# Varying a minibinder against N-(5'-phosphoribosyl)anthranilate isomerase

The target is N-(5'-phosphoribosyl)anthranilate isomerase from Rhodobacterales.

Target sequence: MDGSTLSHKPKDWLKAVFAAKSVQNGSVIRRKTLWVDQEIGRARFENEVRRCGFRLLETRNHLIVICNSEPVHLVI

Starting binder sequence: SLDNFVFLSRFIGSGLDDDNKPYESIIDYYRSKDGKYLAEVLTITDADGNIDIITIVQDLDGNERIFYEAIPN

In silico complex, binder last:
């Protein structure tokens, strides 16, 4: 029943972020940069963005993930 | 400025910020009339009405230019 101990949830936090409706709808994830750094660290967050094939932007105070893996490939 | 661009598509979404406050997002895609550039315009509105606009312009070689504008409420 209780898989909810806080100290065991960094992977669960990351999964919850990337399970959000914004990911399913192909829109954006917005999170404070400092919170990402504290909860899981920048490298693991970036690695998950890369694994999903999404793009990552950083504003002054937030990380923005564009949860859209297509659509127009100018490289082609 | 997107004077020489043609609108392609729009993606609309929403989510919860770190403080469980909602934000709304719009991604607009454009292509230049000469076909050499793609532009993406992200408009993100937070619960307080602050707006961030991020414009990404990409050429055929994959070079990107990124522009940022903040419109506080």
């Amino acid at each position: 029943m209780d898989g909810s101990t806080l100290s065991h949830k960094p992977k669960d936090w990351l999964k919850a972020v990337f399970a959000a409706k914004s990911v399913q709808n192909g829109s954006v994830i917005r999170r404070k940069t400092l919170w990402v750094d504290q909860e899981i660290g920048r490298a693991r967050f970036e690695n998950e963005v890369r694994r999903c094939g999404f793009r990552l932007l950083e504003t002054r105070n937030h990380l923005i993930v564009i949860c859209n893996s297509e659509p127009v490939h100018l490289v082609i | 400025s997107l004077d020489n661009f043609v609108f392609l598509s729009r993606f609309i979404g929403s989510g919860l910020d770190d403080d469980n406050k909602p934000y709304e997002s719009i991604i607009d895609y454009y292509r230049s009339k000469d076909g050499k550039y793609l532009a993406e315009v992200l408009t993100i509105t937070d619960a307080d009405g602050n707006i961030d606009i991020i414009t990404i312009v990409q050429d055929l070689d994959g070079n990107e230019r990124i522009f940022y504008e903040a419109i506080p409420n």

All the structures and binding outcomes here are computed predictions, not measurements.

1. What does L38F do to the binder's affinity for the target? Nothing meaningful: predicted affinity holds steady. Leu38, on the binder's third strand, rests against the target's Leu74, and phenylalanine does the same. Either hydrophobic side chain seems able to cover this spot, so the starting sequence remains the incumbent, the best design so far.

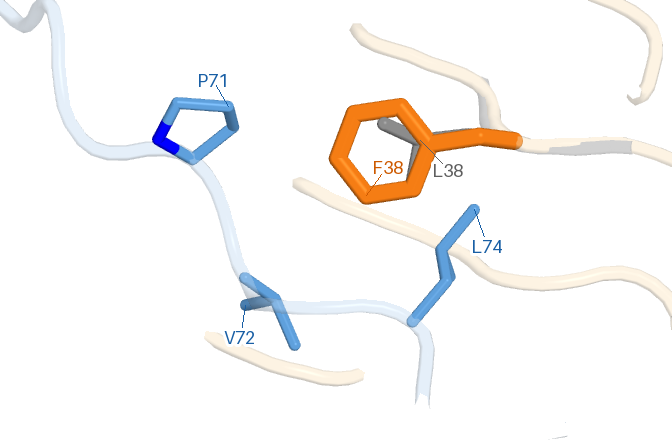
L38F beside target Pro71, Val72 and Leu74, with the old side chain in gray, the new one in orange and target residues in blue. Only one of the repeated predictions is pictured each time, with dashes for its possible hydrogen bonds; the description keeps to bonds found in a majority of the models.

2. Following D19N, how does the binder compare with the incumbent? It is predicted to bind worse. Asp19, in a binder loop, forms a salt bridge with the target's Lys32, and with asparagine there the binder cannot be placed reliably. The two side chains are nearly the same size, which points to the lost negative charge as the cause. Asp19 stays.

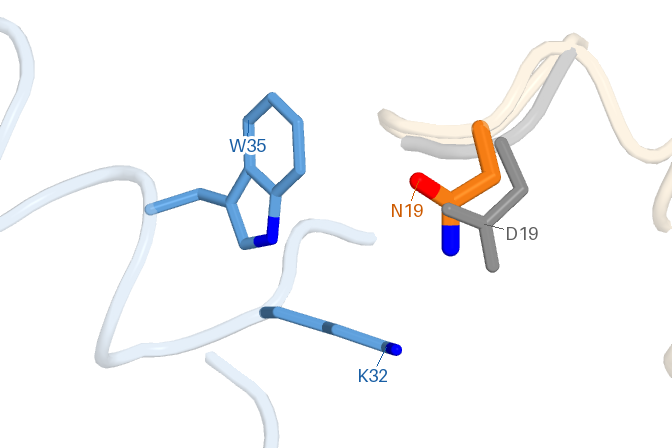
D19N with the target's Lys32 and Trp35.

3. Put plainly, does G15D help or harm binding? It helps, according to the prediction. Gly15, on the binder's first strand, only grazes the target's Ser22. Aspartate hydrogen-bonds to that serine's side chain and to the target backbone at Lys21 and Ser22. These bonds appear to outweigh losses elsewhere: binder Ser14's backbone bond to Ser22, and binder Asp52's salt bridge with target Arg30. This design becomes the incumbent.

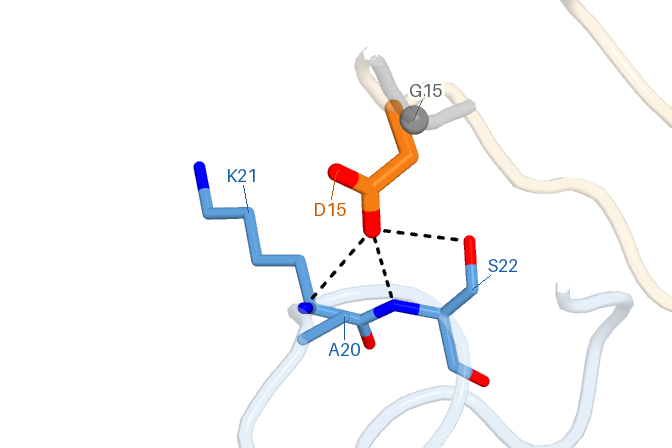
G15D next to target Ala20, Lys21 and Ser22.

4. What does L42V do to affinity? The computed affinity hardly moves. Leu42, on the binder's third strand, lies against the target's Ile66, and the shorter valine still reaches it. The hydrophobic contact apparently survives the loss of a carbon, but with nothing gained, the incumbent keeps Leu42.

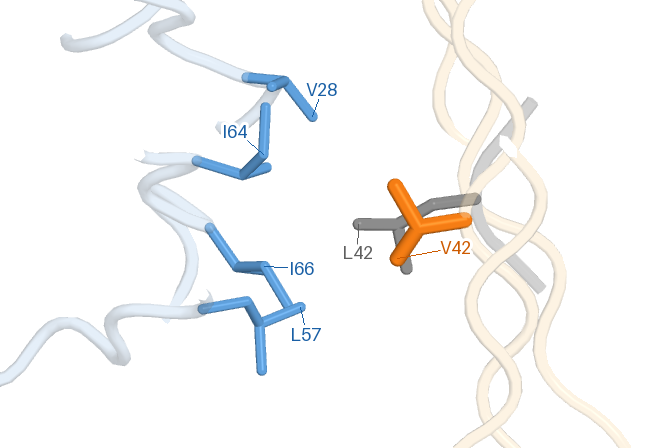
L42V among target Val28, Leu57, Ile64 and Ile66.

5. After D46Q, how does the design measure up to the incumbent? Its predicted binding is worse. Asp46, on the binder's third strand, scarcely meets the target's Arg30, whereas glutamine lies against it and makes a hydrogen bond. Other contacts shift too. Binder Ser14 and Asp52 recover their earlier interactions, while binder Asp15 trades its bonds to target Ser22 for a salt bridge with target Arg31. That trade, or the loss of a negative charge near Arg30, may cost more than the new contacts return. The substitution is dropped.

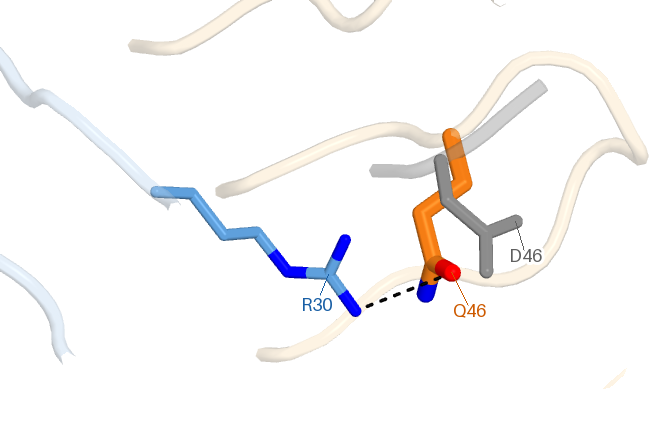
D46Q alongside the target's Arg30.

6. Does D18Y help the binder or harm it? It harms predicted binding severely. Asp18, in the loop after the binder's first strand, hydrogen-bonds to the backbone of target Lys32 and nestles against that lysine and target Trp35. The tyrosine design has no dependable bound arrangement. A bulky, uncharged ring may be a poor fit for a site that accommodates a carboxylate, and the incumbent stands.

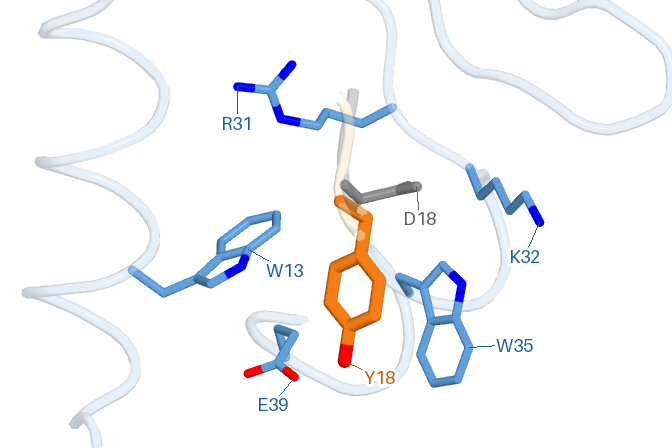
D18Y with target residues including Arg31, Lys32 and Trp35.

7. What effect does D15T have on affinity? It lowers the predicted affinity. Threonine on the binder's first strand still touches the target's Ser22, but makes none of aspartate's hydrogen bonds to Lys21 and Ser22. Some packing also disappears, including that of binder Ile27 with target Ser27. Taken with the glycine result, this suggests that the position's value lies in hydrogen bonding more than in filling space. Asp15 is retained.

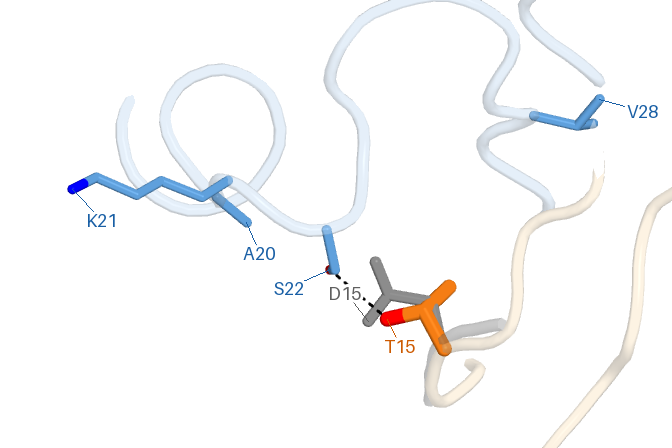
D15T near target Ala20, Lys21, Ser22 and Val28.

8. With R31T in place, how does the binder compare with the incumbent? It is expected to bind comparably. The binder's own Arg31, on its second strand, just brushes the target's Leu74 and Ile76, and threonine keeps only a glancing contact with Leu74. So peripheral a position seems to care little about this change of length and charge. The substitution is not carried forward.

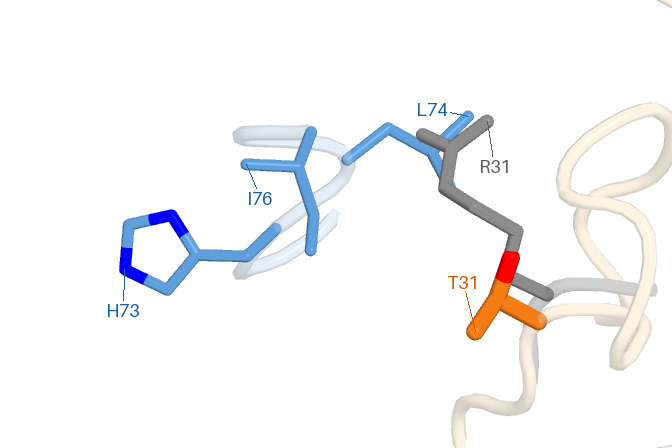
The binder's R31T beside target His73, Leu74 and Ile76.

9. Is E40M a help or a harm to binding? Neither, really, in the prediction. Glu40, on the binder's third strand, forms a salt bridge with the target's Arg55. Methionine gives that up and leans on target Ile66, which binder Leu42 no longer contacts, while binder Phe11 and Tyr29 gain packing around target Asn68. The new packing may roughly repay what is lost. The incumbent keeps Glu40.

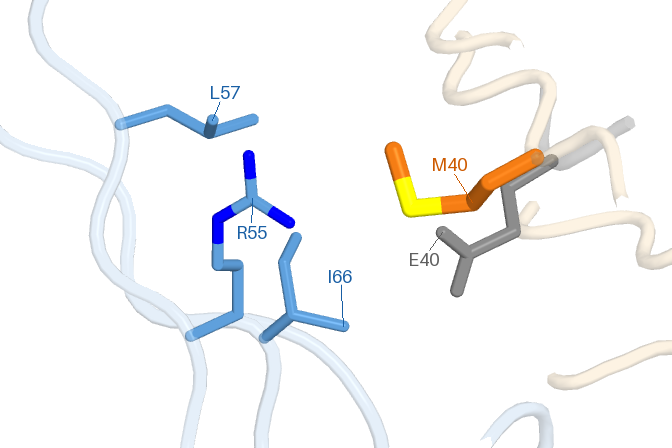
E40M with the target's Arg55, Leu57 and Ile66.

10. What happens to affinity with I27R? The modelled affinity stays about level. Ile27, on the binder's second strand, sits against the target's Ser27 and Val28. Arginine keeps the Val28 contact and hydrogen-bonds to the backbone of target Gly26, though binder Tyr29 loses its bond to target Asn68. Arginine's long carbon stem can probably stand in for some of isoleucine's packing. Ile27 remains.

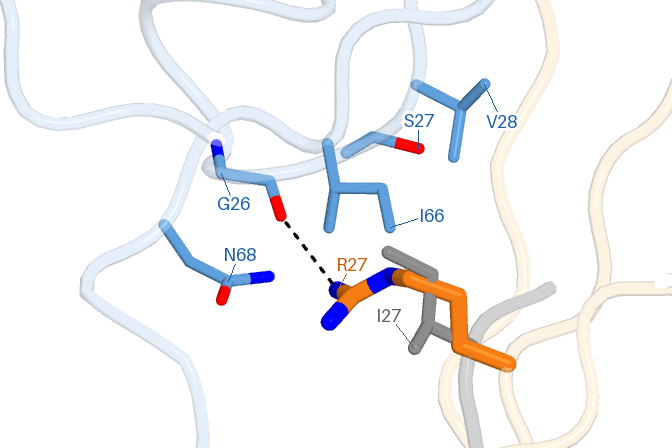
I27R near target residues including Gly26, Ser27 and Val28.

11. Following I44F, where does the design stand against the incumbent? It is predicted to bind about as well. Ile44, on the binder's third strand, contacts the target's Ile64, and phenylalanine extends that to target Val28 and Arg30. Meanwhile, the binder's first strand changes its hydrogen bonds: Phe11 and Ser14 gain backbone bonds, but Asp15 lets go of target Ser22 and Leu16 loses its bond to target Arg31. The gains and losses seem to cancel, and the incumbent is unchanged.

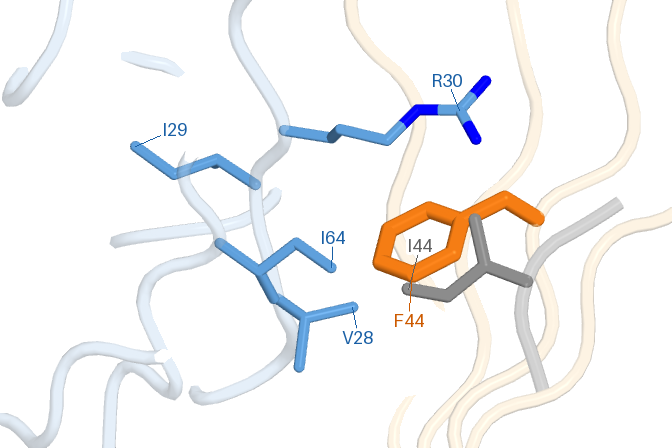
I44F among target Val28, Ile29, Arg30 and Ile64.

12. Simply put, does Y23P help or hurt? It hurts predicted binding badly. Tyr23, on the binder's second strand, hydrogen-bonds to the target backbone at Val28 and Arg30 and lies against Ile29 and Arg30. With proline, no trustworthy complex emerges. Proline removes the aromatic ring and hydroxyl, and it also lacks the backbone NH that strands use to pair, so the damage could involve both interface and fold. Tyr23 stays.

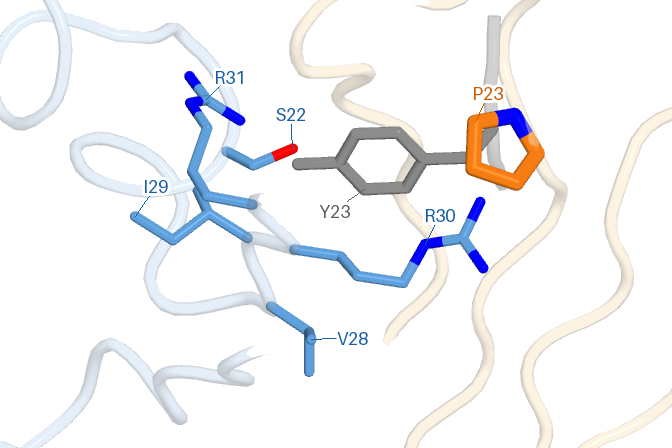
Y23P with target Ser22 and the stretch from Val28 to Arg31.

13. What does I44Y do to the binder's affinity? It lowers the predicted affinity sharply. Where the binder's Ile44 meets target Ile64, tyrosine leaves the whole binding arrangement uncertain. Size alone is an unlikely reason, since phenylalanine is tolerated here. The added hydroxyl is the likelier culprit, perhaps because it clashes or is buried without a partner. The incumbent keeps Ile44.

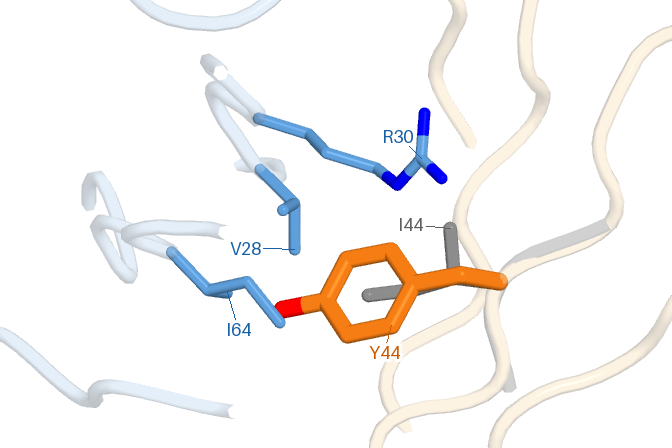
I44Y laid onto the earlier design's pose, with target Val28, Arg30 and Ile64.

14. After E40L, how does binding compare with the incumbent's? It is computed to be much the same. Like methionine, leucine at this third-strand position exchanges the salt bridge to target Arg55 for contact with target Ile66. This time binder Glu64 pairs with Arg55, which may cushion the loss. Position 40 appears to accept either a charged or a hydrophobic role, and Glu40 stays.

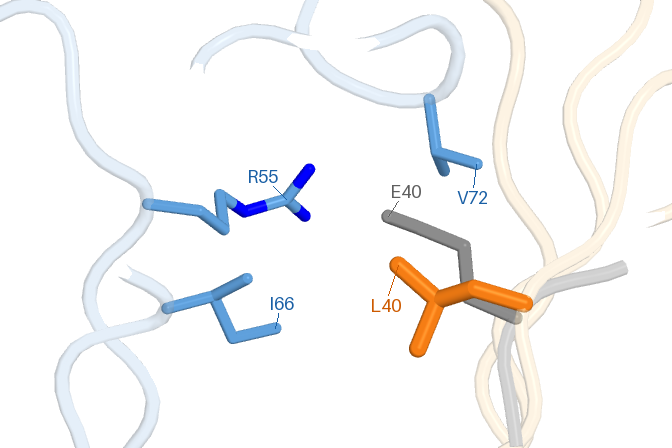
E40L beside the target's Arg55, Ile66 and Val72.

15. Does D18E help or harm binding? It helps predicted binding greatly. Glutamate in the binder's loop preserves aspartate's hydrogen bond to the backbone of target Lys32 and its packing with Lys32 and Trp35, and also reaches target Arg31. Around target Arg30, binder Asp52 replaces Asp17 as the salt-bridge partner and binder Ile44 gains a contact. One extra methylene may let the loop settle more comfortably while keeping the carboxylate that tyrosine lacks, though these modest shifts do not fully explain so large a gain. This design is the new incumbent.

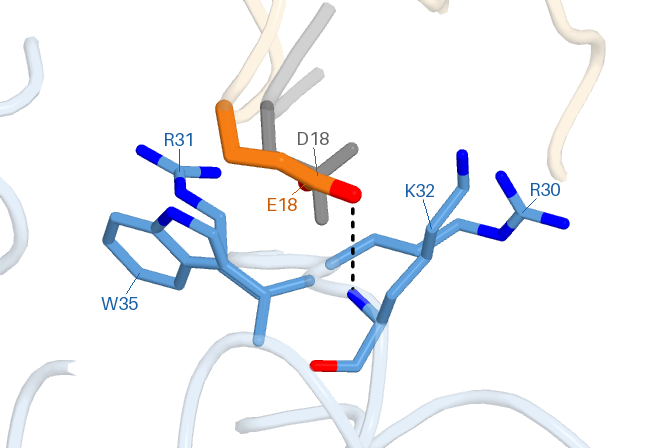
D18E with target Arg30, Arg31, Lys32 and Trp35.

16. What does F11L do to affinity for the target? It raises the predicted affinity. Phe11, on the binder's first strand, only skims the target's Asn25 and Gly26, while leucine settles against Gly26 and Ser27. The smaller side chain may fit this target loop better than a flat ring does. Binder Leu38 and Ile56 lose their contacts with target Pro71 and Leu57, respectively, yet the design takes over as the incumbent.

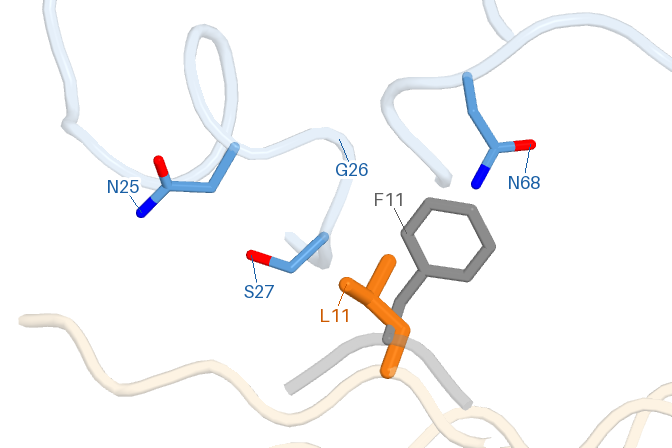
F11L near target Asn25, Gly26, Ser27 and Asn68.

The best design overall carries F11L/G15D/D18E and is predicted to bind far better than the starting binder.

Final binder sequence: SLDNFVFLSRLIGSDLDEDNKPYESIIDYYRSKDGKYLAEVLTITDADGNIDIITIVQDLDGNERIFYEAIPN

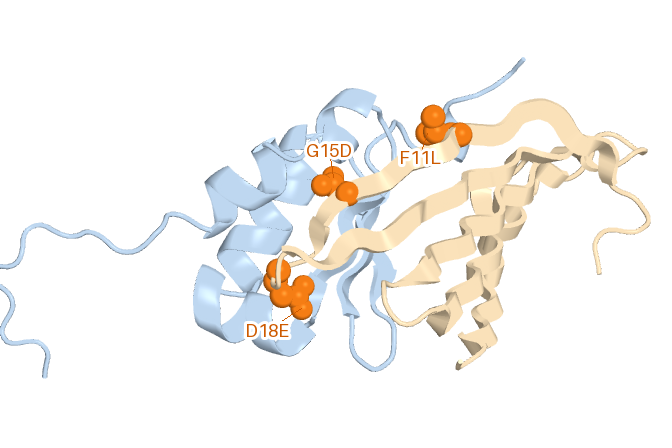
The whole final complex, with the target in pale blue, the binder in pale orange and the side chains changed by F11L/G15D/D18E as orange spheres.

So what does this target want from a binder? The predictions favor a well-fitted polar grip on the target's Ser22 and its stretch from Val28 to Trp35. On the binder, that means aspartate at 15 to hydrogen-bond with Ser22, glutamate at 18 to lie along Arg31, Lys32 and Trp35, and aspartate at 19 to pair with Lys32. Binder Tyr23 and the backbone of Leu16 add hydrogen bonds to the same target strand, and leucine at 11 suits the neighboring target loop better than phenylalanine.

Beside this grip, binder Leu42, Ile44 and Ile54 cover the target's hydrophobic Ile66, Ile64 and Leu57. The predictions favor keeping position 44 nonpolar, with isoleucine or phenylalanine. Binder positions 27, 31, 38, 40 and 42 tolerate the alternatives tried without benefiting from them.

The changes the predictions disfavor are neutralizing the binder's Asp19 or Asp46 with an amide, using glycine or threonine at 15, putting tyrosine at 18 or 44, and placing proline at 23. An added contact does not by itself improve modelled binding, so weigh each one against the interactions it displaces.